Refining a minibinder against a luciferase domain-containing protein

The starting design was a 74-residue minibinder that laid its first and third helices against a largely helical site on a luciferase domain-containing protein from Nonomuraea jiangxiensis. All structures and binding outcomes here were estimated by computation, and none was measured.

Target: MGRVTRRHPAVREPAFPYAAQAIDSLRSWPALAPAHHDNGVVFTAEDREIVRFNGRGTAHLHLTRPVLDRLMDVLAKSVHLGLATEPGWVVISLEDSMDLHALLALVSVAIKANAEPPAEETVTDGMTSRG

Starting binder: NEEELLKYYFDYVPKFNLKLKNEDDDSDEDLLILISMANNVSKFKSNAAIILYLAIKLGIEEFKEKIKKKKKKQ

Co-folded model of the target and the binder:
Amino acid sequence: MGRVTRRHPAVREPAFPYAAQAIDSLRSWPALAPAHHDNGVVFTAEDREIVRFNGRGTAHLHLTRPVLDRLMDVLAKSVHLGLATEPGWVVISLEDSMDLHALLALVSVAIKANAEPPAEETVTDGMTSRG
Amino acid sequence: NEEELLKYYFDYVPKFNLKLKNEDDDSDEDLLILISMANNVSKFKSNAAIILYLAIKLGIEEFKEKIKKKKKKQ
């Protein structure tokens, strides 16, 4: 080690406590499976990424494009919820306990949205299952 | 009292959304509850209220799409 530090067992307060609490909460959700990588955690449902934590105080949430299209008017009013660069994704800042609650509610919505295949008008062969 | 109302509603939304995946059609009262919640929350300006409103509206729209799809299958 190149530095002299006092060593204590353990537990350090997280730099981003509400993101840490969100991760801890989401680990208990049976619909989600965590996948770890260098700087964070991604939770998936049936191989679809639902929410990403990047080791900072934000979460990226896969609401899907059909859902975002329905909610653009409300999204434009939020200061802490914004569009991500990836289509269908939003970014939420986790700065207090109400942001944590809000994230958990939105994760439940994202799980439901990703459980149903997107029925959006993409470039398809034009032959769809007729109702 | 905004914060207390929002906390109460924030507990409801995930239970509704995850319950709906497991239960079929006996949620007409749940839709009415969601609509009432959306009306009550829509008047608040805080970031939490706006995000809660988003979550409620998504639940309402998903429920409407479920009904629409059931009609198409018949």

On the binder's first helix, Phe10 rested against the target's Met98, His101, Ala102 and Ala105, while Pro14 and Leu18 met its Trp29. On the third, Ile51, Leu54 and Leu58 covered a hydrophobic stretch including the target's Val67, Leu71, Val74, Leu106 and Val109. The binder's Glu61 and Glu62 formed salt bridges with the target's Arg70 and Lys112. Each round mutated the best design so far, called the reference.

In round 1, with asparagine 17 to aspartate and alanine 48 to tyrosine, the binder likely ranked below the reference. Asn17, on the first helix, had hydrogen-bonded to the target's Ser108, and Ala48, on the third, had touched its Met98. The variant could not be placed reliably on the target, so neither mutation could be blamed individually.

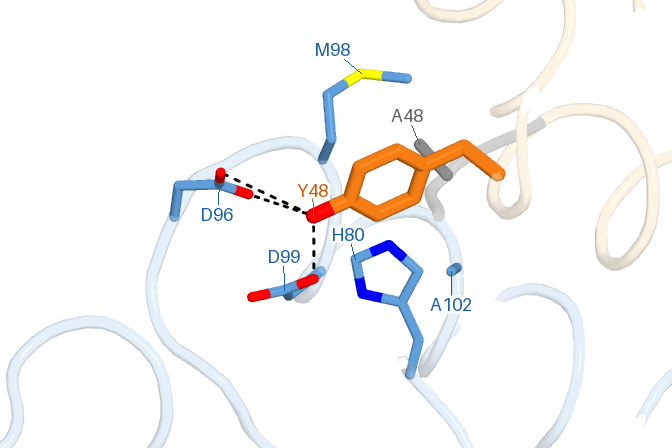
Alanine 48 to tyrosine, with the old side chain gray, the new one orange and the target's residues, including His80, Met98 and Ala102, blue. Dashes in these pictures mark polar contacts in a single prediction; the discussion ignores those that don't recur across predictions.

In round 2, the proline 14 to alanine variant was predicted to engage the target far more strongly than the reference. Proline had touched the target's Trp29 and Ala105, and alanine kept only Trp29. Elsewhere, the binder's Lys7 gained a hydrogen bond to the target's Ser97, though other contacts lapsed. Proline lacks the backbone hydrogen that helices use for bonding, so removing it may have let the first helix settle better. This variant became the reference.

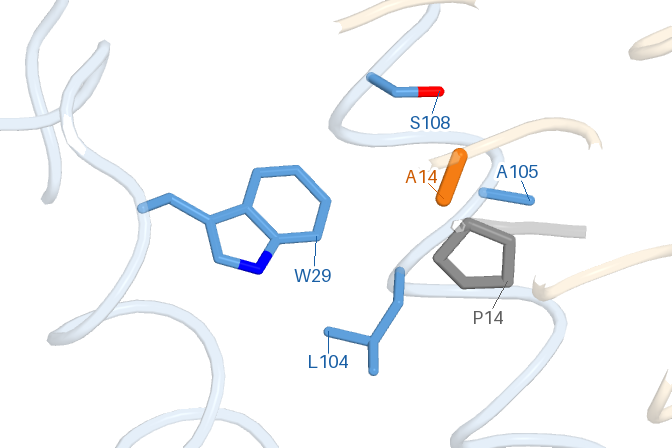
Proline 14 to alanine, near the target's Trp29 and Ala105.

Round 3 tried leucine 58 to methionine, which lowered predicted affinity sharply. In the reference, this third-helix leucine leaned on the target's Val109, and methionine reached Val67 and Leu71 as well. The added contacts did not explain the loss, though immobilizing so flexible a side chain may have been costly.

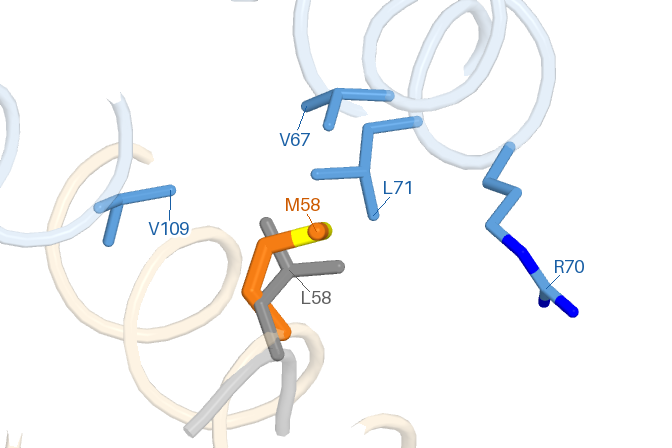
Leucine 58 to methionine, near the target's Val67, Leu71 and Val109.

Given leucine 58 to isoleucine in round 4, binding was expected to diminish. Isoleucine kept the target's Val109 and added Val67, while the binder's Ala14 left the target's Trp29. Branching next to the backbone may have suited this helical position poorly.

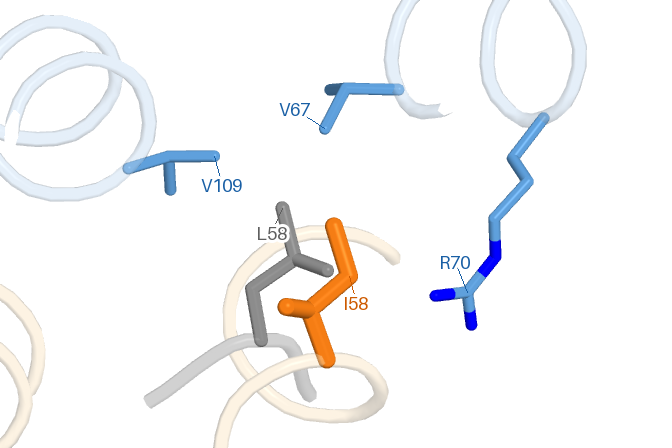
Leucine 58 to isoleucine, near the target's Val67 and Val109.

Round 5, isoleucine 51 to threonine, gave what was likely a much poorer binder. From the third helix, isoleucine had contacted the target's Val74, Leu81 and Leu106, whereas threonine retained only Leu106. A smaller, polar side chain probably left this greasy hollow underfilled.

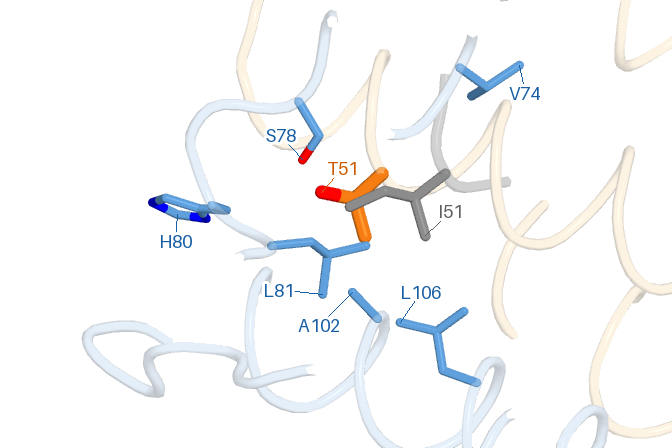
Isoleucine 51 to threonine, near the target's Val74, Leu81 and Leu106.

In round 6, with leucine 58 to threonine, the binder likely ranked far below the reference. Threonine still touched the target's Val109, but offered less nonpolar surface and brought a hydroxyl to a hydrophobic patch, a plausible reason for the drop.

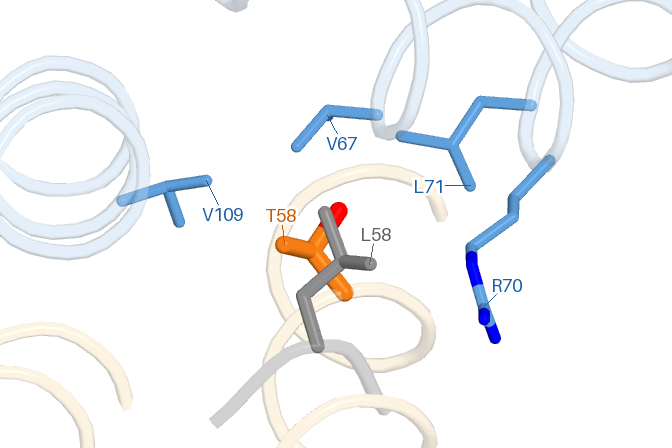
Leucine 58 to threonine, near the target's Val67 and Val109.

In round 7, the leucine 58 to phenylalanine variant engaged the target more strongly in the model. Beyond Val109, the ring reached the target's Val67, Lys112 and Ala113, and the binder's Leu54 gained the target's Val74 and Leu75. Since methionine and isoleucine had also added contacts yet fared worse, the advantage probably lay in the ring's broad, rigid shape. Phe58 was carried forward.

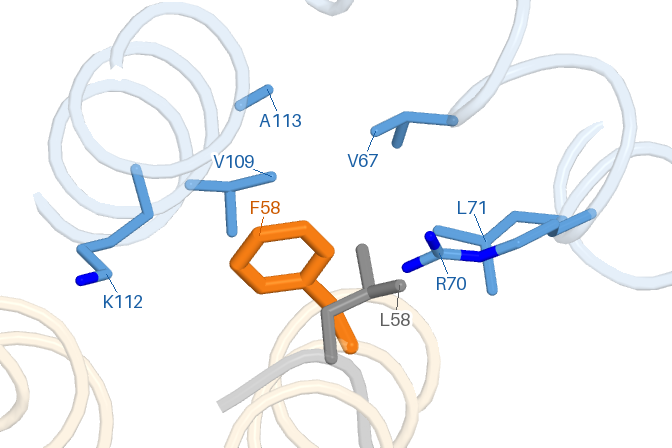
Leucine 58 to phenylalanine, near the target's Val67, Val109, Lys112 and Ala113.

Round 8 combined alanine 14 to arginine with leucine 18 to isoleucine, and predicted affinity fell steeply. Ala14, by now resting on the target's Ala105, gave way to an arginine lying against Trp29, Leu104 and Ser108. Leu18 had contacted the target's Trp29 and Ser108, but isoleucine only grazed Ser108. The binder's Lys7 also lost its hydrogen bond to the target's Ser97. Either mutation could have unsettled the first helix.

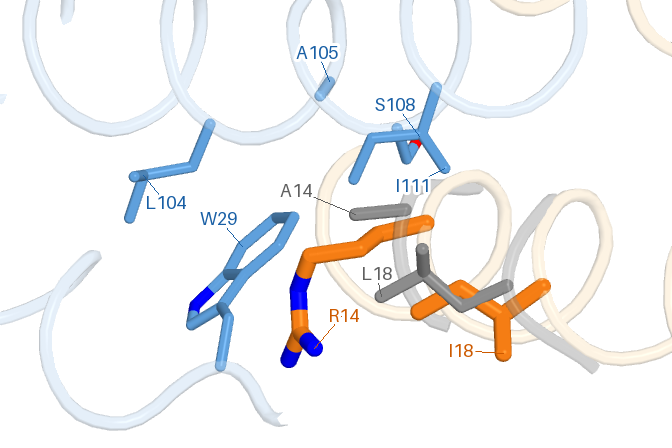
Alanine 14 to arginine and leucine 18 to isoleucine, near the target's Trp29, Leu104 and Ser108.

Given glutamate 3 to aspartate and asparagine 40 to threonine in round 9, the model expected improved binding. Position 3, early in the first helix, touched the target's Met98 before and after, and position 40, on the second helix, had no lasting target contact in either form. The contacts offered no explanation, and neither mutation could be credited alone. Both entered the reference.

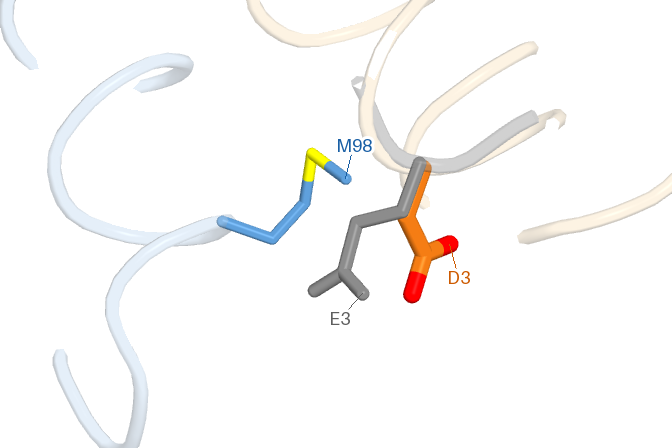
Glutamate 3 to aspartate, beside the target's Met98.

Round 10, alanine 55 to glycine, likely made a poorer binder. Both residues merely brushed the target's Val109. Glycine tends to destabilize helices, so the cost may have arisen within the binder's third helix.

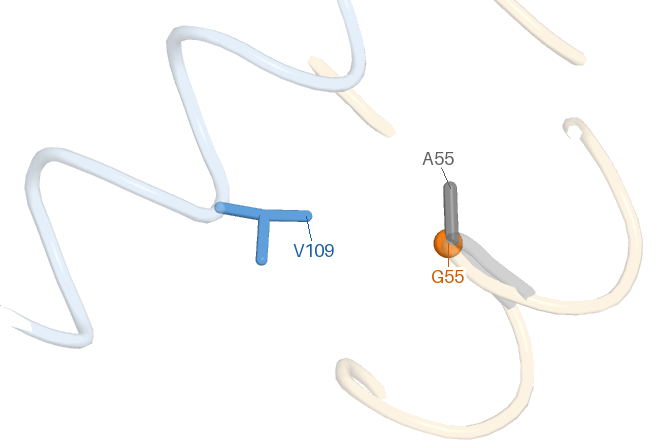
Alanine 55 to glycine, near the target's Val109.

In round 11, with aspartate 30 to glutamate, the binder likely ranked alongside the reference, which was retained. This second-helix position kept its charge and made no persistent contact with the target either way.

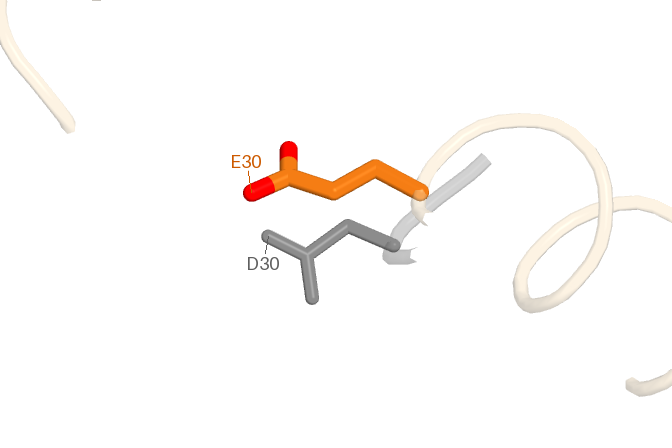
Aspartate 30 to glutamate, with no target residue close enough to draw.

In round 12, the lysine 21 to phenylalanine variant was predicted to engage about as strongly as the reference and was not kept. Lysine, late in the first helix, had skimmed the target's Ile111, Lys112 and Ala115. Phenylalanine settled on Lys112, but the binder's Leu20 lost that same partner, perhaps cancelling any gain.

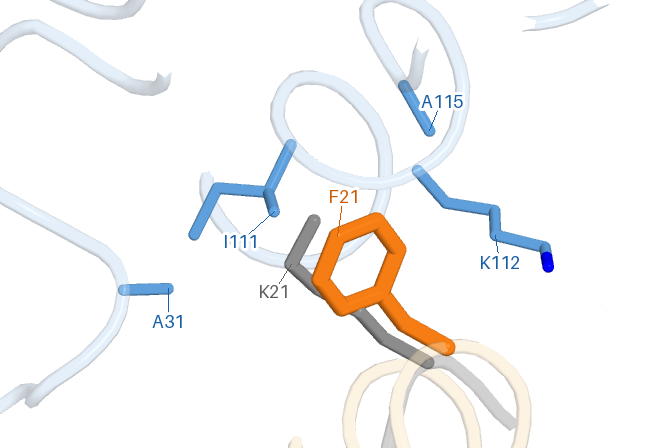
Lysine 21 to phenylalanine, near the target's Ile111, Lys112 and Ala115.

Round 13 tested glutamate 61 to arginine, which greatly reduced predicted affinity. The third helix's salt bridge to the target's Arg70 was replaced by positive charges sitting close together, and the binder's Glu62 lost its own bridge to Arg70. Trading attraction for repulsion was the likely cause.

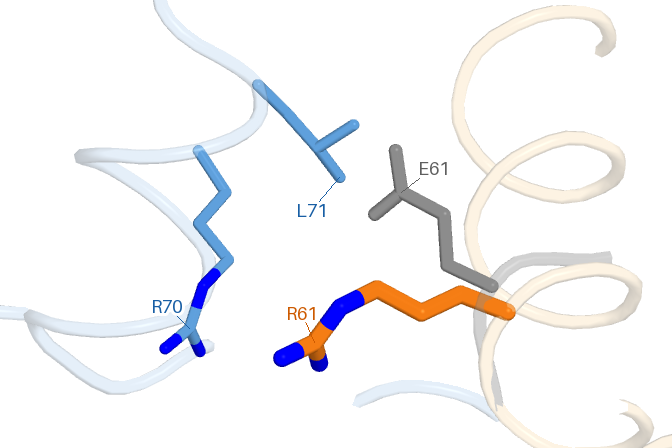
Glutamate 61 to arginine, near the target's Arg70 and Leu71.

Given lysine 21 to isoleucine in round 14, binding was expected to improve. Where lysine had made only glancing contact, isoleucine nestled against the target's Ile111 and Lys112, and the binder's Glu62 gained a salt bridge to Lys112. Phenylalanine had also removed the charge without benefit, so the fit against Ile111 probably mattered. This became the reference.

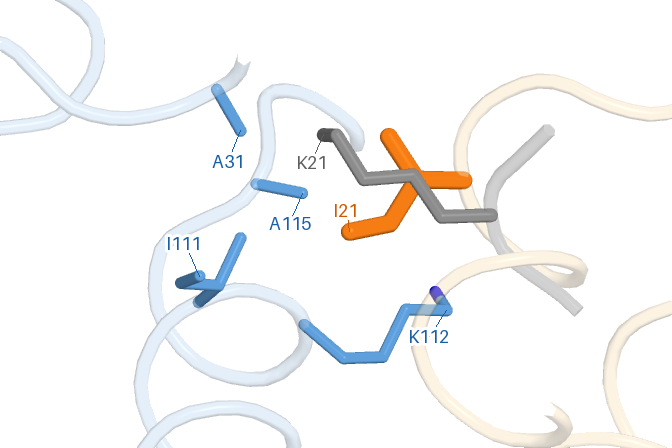
Lysine 21 to isoleucine, near the target's Ile111 and Lys112.

Round 15, alanine 55 to leucine, likely yielded a poorer binder. Alanine had lightly touched the target's Ala105 and Val109, while leucine pressed on Ala105 and Leu106. Despite new hydrogen bonds elsewhere, the binder's Asn47 no longer lay against the target's His80, nor Ile50 against its Lys77 and Ser78. The extra bulk may have shifted the third helix.

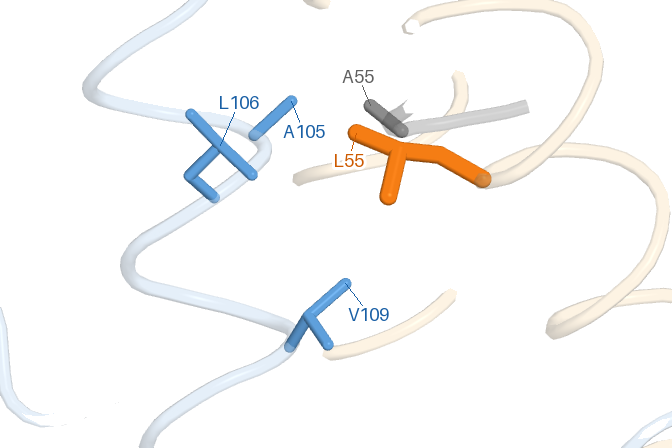
Alanine 55 to leucine, near the target's Ala105, Leu106 and Val109.

In round 16, with leucine 54 to glutamate, the binder likely ranked below the reference. This third-helix leucine had covered the target's Leu71, Val74 and Leu75, and glutamate kept only Leu71. Placing a charge against that nonpolar surface was probably unfavorable.

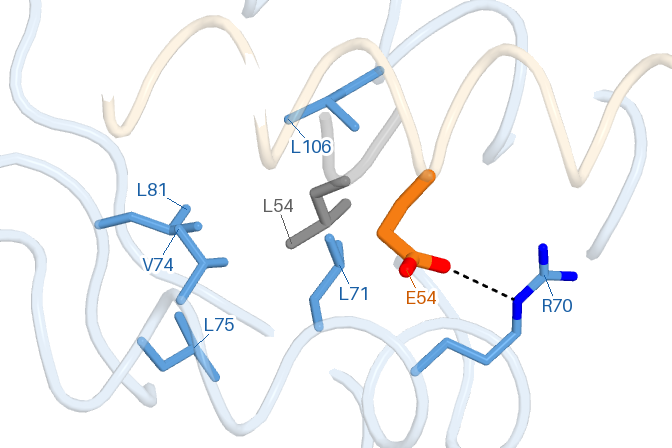
Leucine 54 to glutamate, near the target's Leu71, Val74 and Leu75.

The best design was the one from round 14, carrying glutamate 3 to aspartate, proline 14 to alanine, lysine 21 to isoleucine, asparagine 40 to threonine and leucine 58 to phenylalanine. It had a confidently modelled interface and was predicted to bind far better than the start.

Final binder: NEDELLKYYFDYVAKFNLKLINEDDDSDEDLLILISMANTVSKFKSNAAIILYLAIKFGIEEFKEKIKKKKKKQ

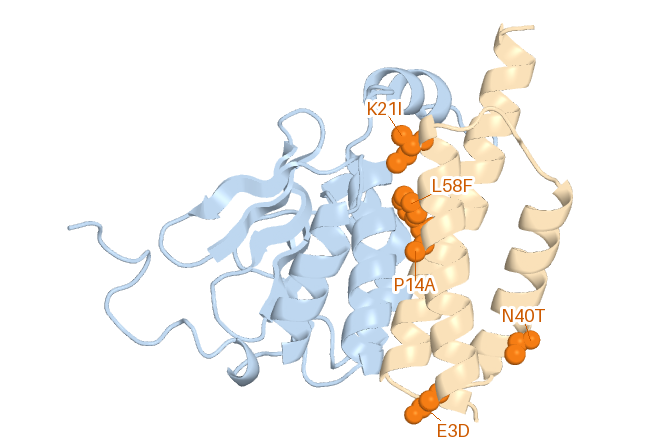
The final complex, with the target pale blue, the binder pale orange and the side chains that differ from the start as orange spheres.

For this target, the predictions favored a hydrophobic third helix: Ile51 against the target's Leu81 and Leu106, Leu54 over its Leu71, Val74 and Leu75, and an aromatic ring at 58 spanning its Val67 and Val109. Between them, position 55 did best as alanine. On the first helix, they favored alanine over proline at 14 and isoleucine at 21 beside the target's Ile111. The binder's Phe10, Asn17 and Leu18 also held the interface, though none was mutated alone. At the edge, acidic residues at 61 and 62 complemented the target's Arg70 and Lys112. The predictions disfavored polar replacements at 51, 54 and 58, methionine or isoleucine at 58, glycine or leucine at 55, and a positive charge facing the target's Arg70.